# Side-chain changes in a minibinder against an NlpC/P60 protein

A tyrosine marked the binding site on this NlpC/P60 domain-containing protein from Campylobacterales. It shared a helix with a second tyrosine and an arginine, bordered by loops.

Target sequence: MLKKYLFLFLIPLFFTACSYTTNPLVNPNIENIQSDDELTNLLLNHYYEWKGVKYKYGGNSKKGIDCSAFIQKTYITKLNVKIPRTTYYQSRVGKSVAKINAKAGDLVFFKTGKNSRHVGIYLDDGKFMHVSKKKGVIISSLDNIYFKKHFWKIQRVLEEN

Starting 93-residue minibinder: MSLPEKVLEALEDFYILAAYLTKQAKSAEAKEFYSKKYNIMQEKIAQWKATKGKLAKEIFNKAIAELRETAAEYPEEISKDAKEDIDELESQL

Here is the predicted structure of the unmutated complex.
Amino acid sequence: MLKKYLFLFLIPLFFTACSYTTNPLVNPNIENIQSDDELTNLLLNHYYEWKGVKYKYGGNSKKGIDCSAFIQKTYITKLNVKIPRTTYYQSRVGKSVAKINAKAGDLVFFKTGKNSRHVGIYLDDGKFMHVSKKKGVIISSLDNIYFKKHFWKIQRVLEEN
Amino acid sequence: MSLPEKVLEALEDFYILAAYLTKQAKSAEAKEFYSKKYNIMQEKIAQWKATKGKLAKEIFNKAIAELRETAAEYPEEISKDAKEDIDELESQL
Repeated sequence: MLKKYLFLFLIPLFFTACSYTTNPLVNPNIENIQSDDELTNLLLNHYYEWKGVKYKYGGNSKKGIDCSAFIQKTYITKLNVKIPRTTYYQSRVGKSVAKINAKAGDLVFFKTGKNSRHVGIYLDDGKFMHVSKKKGVIISSLDNIYFKKHFWKIQRVLEEN
Repeated sequence: MSLPEKVLEALEDFYILAAYLTKQAKSAEAKEFYSKKYNIMQEKIAQWKATKGKLAKEIFNKAIAELRETAAEYPEEISKDAKEDIDELESQL
């Protein structure tokens, strides 16, 4: 009574689904960015669009956003690059970079508690943008005593081809 | 975020991780393994979206079991972090 239509679905659709070509790493707008200054300006434009947005745990919008969601939103909307949602997973992608070699777009990570991590995006001159629990979306310095003390590592996701 | 959206987020994280682990792989064997994971995760995401977030408890229990099986197939440091996230998600059911 019921099985006549099942074999029409088995053959073509599964092969098509198994062959998806979309790779979250493949369509970066960064190929059109010709300098670190241009990337820094793009990131600063994004900062000004989000400046004043409050911190919200688990938030992902202008009504409130957390640190890793802000990184994810920046990467997808400005650079067309997908990264994981959580700070822990973001810390595991890309290549480790020494602090002195930081470049615009690098992810800067901090250990702020026993099981607490924080992330920002490096801009220039030791400055990074992030979402402060107290101040919302702001720019801070790696040379600030608090961030120097809690510094963990830098990861470079944006690789030159 | 709703519980169905949180499940989707977890599936998408495994999808994105598979893409990066493929790119970062140092052996052809590891590259092939995570490339296959990338394709499998695309299928799992499509299947989850097809439920349209229906709130049947059995559907969420199946999703939790699938997330645990998926996490166990990733490197240990990722699977340990994933276990904690999945335990928290399960506690919301």

All structures and binding effects here were computed rather than measured, so read them as predictions.

The binder's first helix supplied most of the starting interface, while its fourth reached target Arg92. Below, residues belong to the binder unless assigned to the target.

## Tyrosine in place of Asp13, serine in place of Ala82

Asp13, in helix 1, lay against target Pro84, Arg85 and Tyr89 and hydrogen-bonded to that arginine's backbone. Ala82, in helix 4, grazed target Tyr89. Put simply, this mutant was predicted to stick far less tightly. No reliable pose emerged, perhaps because a bulky ring could not reproduce aspartate's backbone bond.

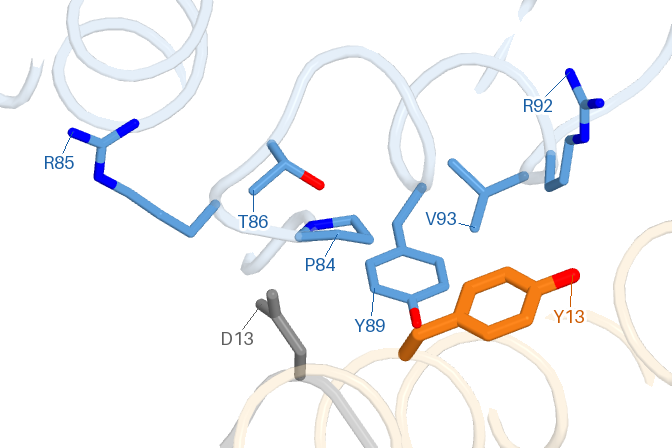
Tyrosine (orange) in place of Asp13 (gray), with target residues including Arg85 and Tyr89 (blue). Here and below, any dashes link polar atoms that lie close in one sampled model; some don't hold up in repeat predictions, and the text doesn't count them.

## Aspartate in place of Glu43, phenylalanine in place of Asp81

Glu43, in helix 2, had no lasting target contact; Asp81, in helix 4, formed a salt bridge with target Arg92. For the modeled complex, the pair was affinity-enhancing, and it became the working design. Phe81 rested against target Tyr88 and Tyr89, while Asp43 stayed uninvolved. Aromatic packing probably outweighed losing both that bridge and another between Lys23 and target Glu159.

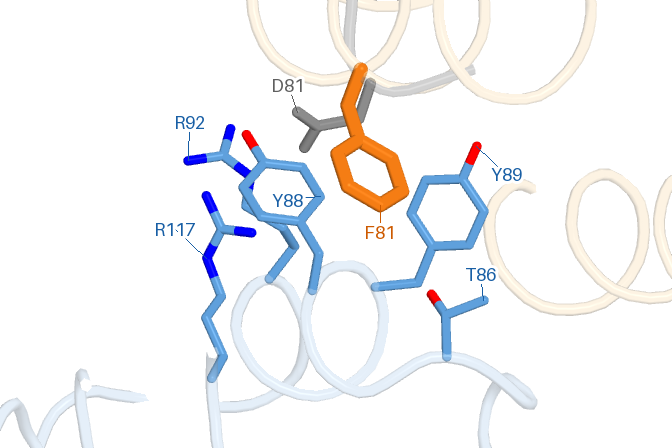
Phenylalanine in place of Asp81, with target Tyr88, Tyr89 and Arg92.

## Glutamate in place of Ala65, aspartate in place of Phe81

Ala65, in helix 3, lay outside the interface, while Phe81 touched both target tyrosines. As I read the prediction, this was a loss for binding. Glu65 made no steady contact, and Asp81 met target Tyr88 and regained its salt bridge, again suggesting that a ring served better there than a charge.

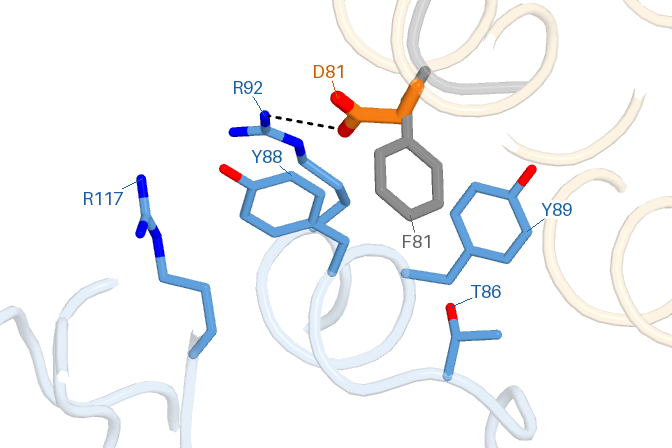
Aspartate in place of Phe81, with target Tyr88, Tyr89 and Arg92.

## Tyrosine in place of Phe14, phenylalanine in place of Lys23

In helix 1, Phe14 brushed target Tyr89 and Lys23 just reached target Glu159. The binder bearing these changes greatly underperformed the working design in prediction. It could not be placed confidently, leaving the cause unexplained.

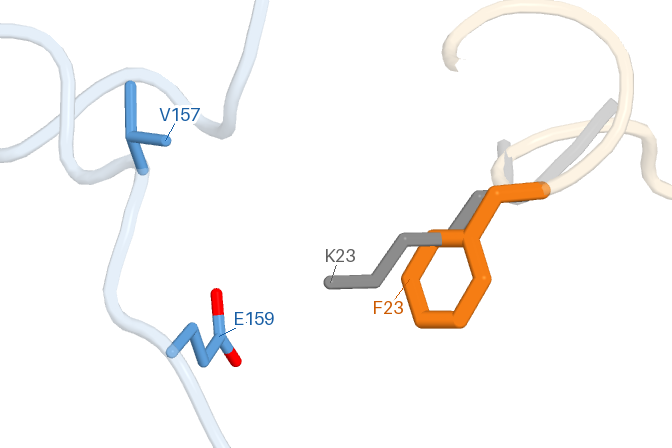
Phenylalanine in place of Lys23, overlaid on the earlier pose, with target Val157 and Glu159.

## Phenylalanine in place of Leu17, asparagine in place of Leu21

Leu17, in helix 1, touched target Pro84 and Tyr89; Leu21, one turn along, had no steady partner. The computed affinity far exceeded that of the working design, and both changes were kept.

Phe17 lay against target Tyr89, Arg92 and Val93, and Asn21 skimmed the last two. The binder shifted, bringing Phe14 onto target Tyr89 and Phe81 onto target Arg92, while Glu9 and Glu77 lost their salt bridges. The phenyl ring plausibly filled this patch better, although neither change was tested alone.

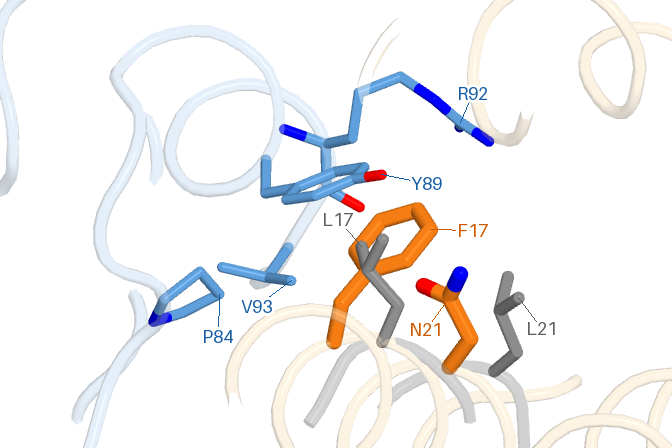
Phenylalanine and asparagine in place of Leu17 and Leu21, with target Tyr89, Arg92 and Val93.

## Glutamate in place of Asp13, aspartate in place of Leu89

Asp13 bonded to the backbone of target Arg85, and Leu89, in helix 4, used its own backbone to hydrogen-bond to target Tyr89. In short, the mutant was expected to hold on much less tightly. Its pose was uncertain; glutamate may have overreached, or a charge replacing leucine may have disturbed the binder's packing.

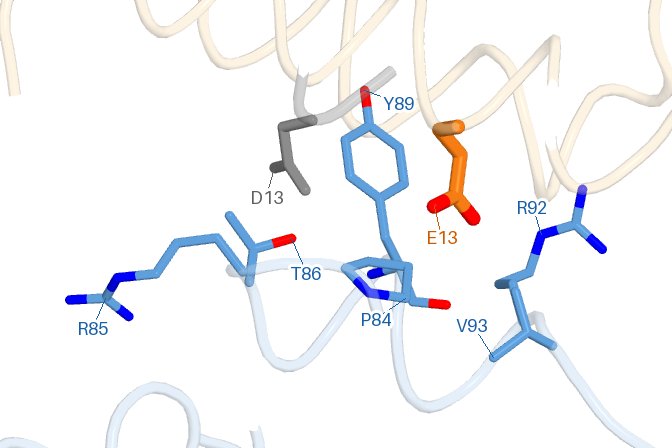
Glutamate in place of Asp13, overlaid on the earlier pose, with target Arg85 and Thr86.

## Tryptophan in place of Phe17, phenylalanine in place of Ala19

Phe17 touched target Tyr89, Arg92 and Val93, and nearby Ala19 touched target Leu25. For the modeled complex, these changes were strongly affinity-reducing. Trp17 kept the same partners and bonded to the backbone of target Arg92, while Phe19 spread over target Asn23, Pro24 and Leu25. However, Glu88 lost target Thr86, so the added bulk may have unseated part of helix 4.

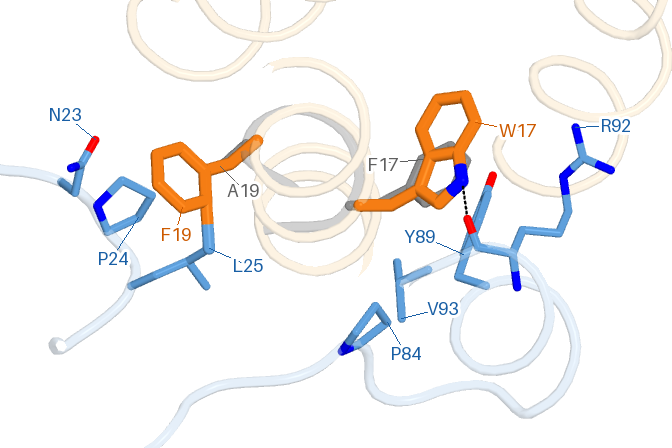
Tryptophan and phenylalanine in place of Phe17 and Ala19, with target Leu25, Tyr89 and Arg92.

## Isoleucine in place of Phe14, asparagine in place of Leu89

Both old residues met target Tyr89, Phe14 by packing and Leu89 through its backbone. To my eye, the prediction was a large loss for binding. Both replacements still reached that tyrosine, but the pose moved, and Asp85 and Glu88 each lost a hydrogen bond. New bonds from Asp13 to target Thr86 apparently did not compensate.

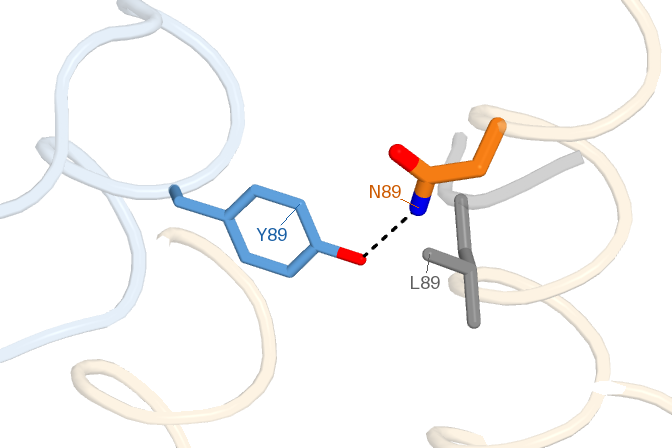
Asparagine in place of Leu89, with target Tyr89.

## Aspartate in place of Glu88, leucine in place of Gln92

In helix 4, Glu88 hydrogen-bonded to target Thr86 and touched both tyrosines; Gln92 leaned on the same threonine. The binder bearing this pair fell far below the working design in predicted binding. No dependable pose resulted, possibly because aspartate was too short to span those partners.

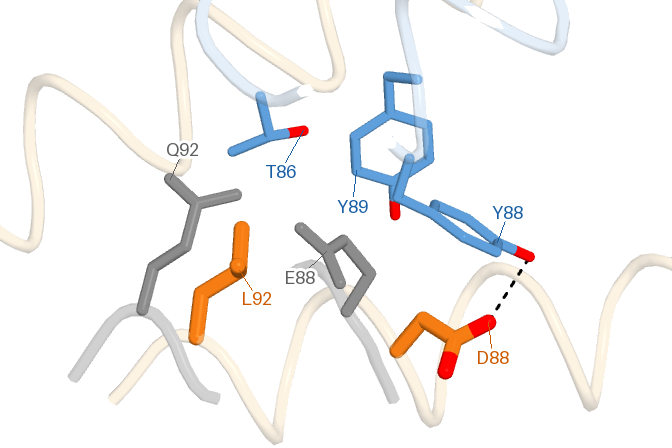
Aspartate and leucine in place of Glu88 and Gln92, with target Thr86, Tyr88 and Tyr89.

## Histidine in place of Phe17, proline in place of Glu88

Phe17 and Glu88 both contacted target Tyr89, from different helices. The mutant's computed affinity trailed the working design's by a wide margin. His17 lacked phenylalanine's contact with target Val93, and Pro88 only grazed target Tyr88. Histidine's smaller, polar ring probably packed less well, and proline may have distorted helix 4.

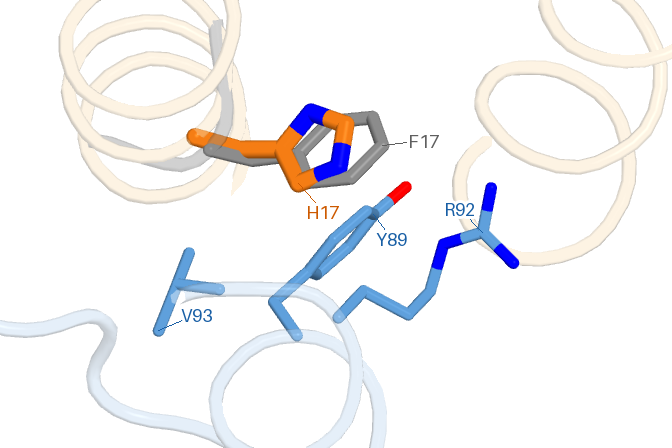
Histidine in place of Phe17, the old binder overlaid on the new pose, with target Tyr89, Arg92 and Val93.

## Tyrosine in place of Trp48, phenylalanine in place of Glu88

Trp48, in helix 2, lay outside the interface, while Glu88 spanned target Thr86, Tyr88 and Tyr89. Put simply, this mutant was predicted to stick more tightly, and it became the working design. Tyr48 stayed uninvolved. Phe88 covered the same three residues without glutamate's hydrogen bond, and Asp13 now bonded to target Thr86. A ring probably suited the paired tyrosines, with aspartate satisfying the threonine.

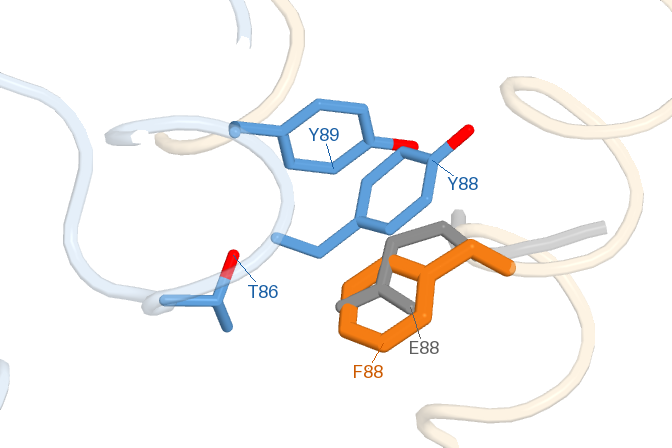
Phenylalanine in place of Glu88, with target Thr86, Tyr88 and Tyr89.

## Valine in place of Phe17, lysine in place of Asn21

Phe17 now rested on target Tyr89 and Arg92, and Asn21 bonded to that arginine's backbone. For the modeled complex, the pair sharply reduced affinity. Lys21 preserved the bond, but Val17 touched target Pro84 and Tyr89, missing the arginine. Valine was probably too small, and lysine's charge may have been unwelcome beside arginine.

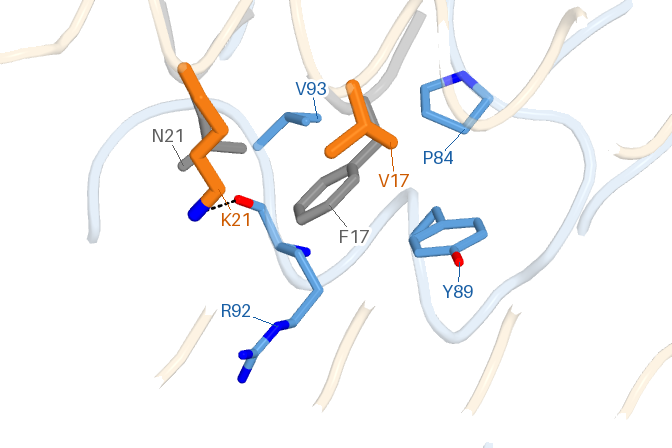
Valine and lysine in place of Phe17 and Asn21, with target Pro84, Tyr89 and Arg92.

## Threonine in place of Lys23, glutamine in place of Asp85

Lys23 touched target Pro28. Asp85, in helix 4, hydrogen-bonded to both target tyrosines and formed a salt bridge with target Arg92. I read the computed result as a heavy loss for binding. The pose shifted, Thr23 found no steady partner, and Gln85 kept only its backbone bond to target Tyr89. Dismantling aspartate's network likely contributed.

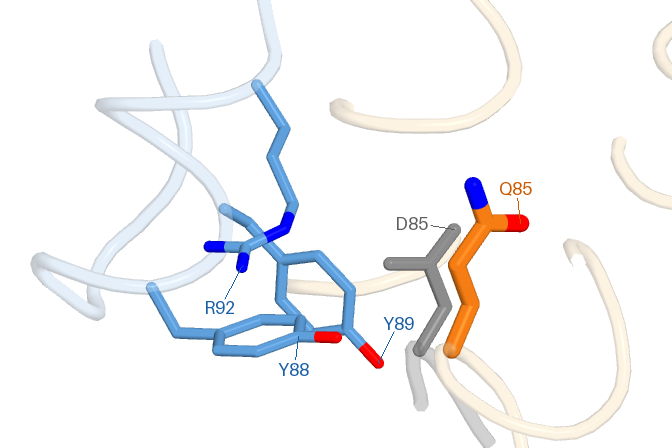
Glutamine in place of Asp85, with target Tyr88, Tyr89 and Arg92.

## Glutamate in place of Phe81, lysine in place of Leu89

Phe81 lay against target Arg92, and Leu89's backbone bonded to target Tyr89. The binder bearing these charges was predicted to perform far worse than the working design. Glu81 formed a salt bridge with the arginine and Lys89 rested on the tyrosine, but the binder moved and Asn21 lost its hydrogen bond. Once more, an acid seemed a poor substitute for this ring, though lysine may have shared the blame.

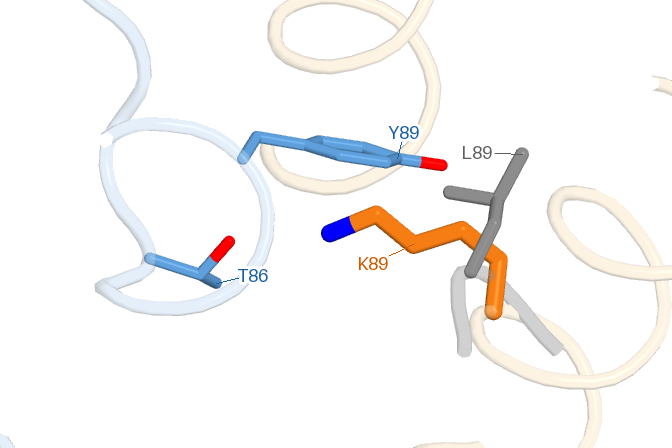
Lysine in place of Leu89, with target Thr86 and Tyr89.

## Leucine in place of Tyr20, tryptophan in place of Asp85

Tyr20, in helix 1, nestled among target Val26, Pro28, Lys82, Ile83, Val93 and Val157, bonding to the lysine's backbone. Asp85 held its polar network. The predicted affinity fell far short of the working design's. Leu20 reached only target Ile83 and Val93, while Trp85 gave up the salt bridge and the hydrogen bonds to target Tyr88. Either loss could account for the result.

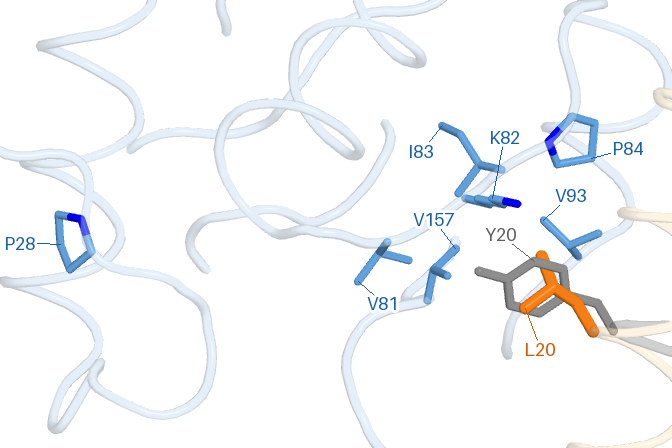
Leucine in place of Tyr20, with target Lys82, Ile83, Val93 and Val157.

## What this target wants from a binder

The best design carried Phe17, Asn21, Asp43, Tyr48, Phe81 and Phe88. Its interface was modeled confidently, and its predicted binding far surpassed the starting design's.

Final sequence: MSLPEKVLEALEDFYIFAAYNTKQAKSAEAKEFYSKKYNIMQDKIAQYKATKGKLAKEIFNKAIAELRETAAEYPEEISKFAKEDIDFLESQL

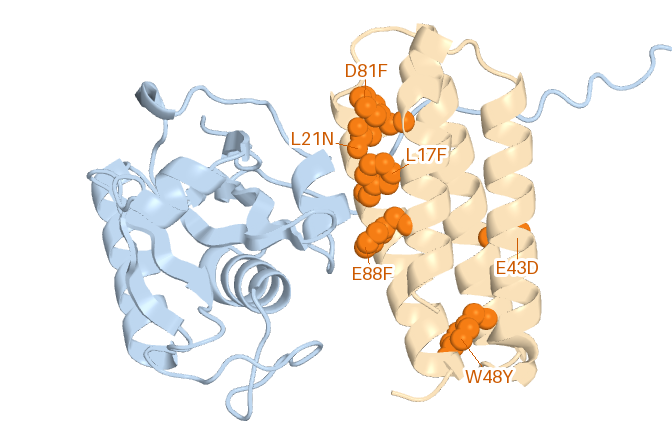
The final complex, with the target pale blue, the binder pale orange and changed side chains as orange spheres.

The predictions favored phenylalanines at binder positions 17, 81 and 88, surrounding target Tyr88, Tyr89 and Arg92, with Phe14 alongside. They also favored keeping Tyr20 among the target's loops and short acids at two positions: Asp13 for target Arg85 and Thr86, and Asp85 for the target helix. Asn21 and the backbone of Leu89 added hydrogen bonds.

They disfavored acids at position 81, larger residues at 13 or 85, polar residues at 89, aspartate or proline at 88, leucine at 20, and valine, histidine or tryptophan at 17. Because every mutant carried two changes, each single-position preference remains an inference.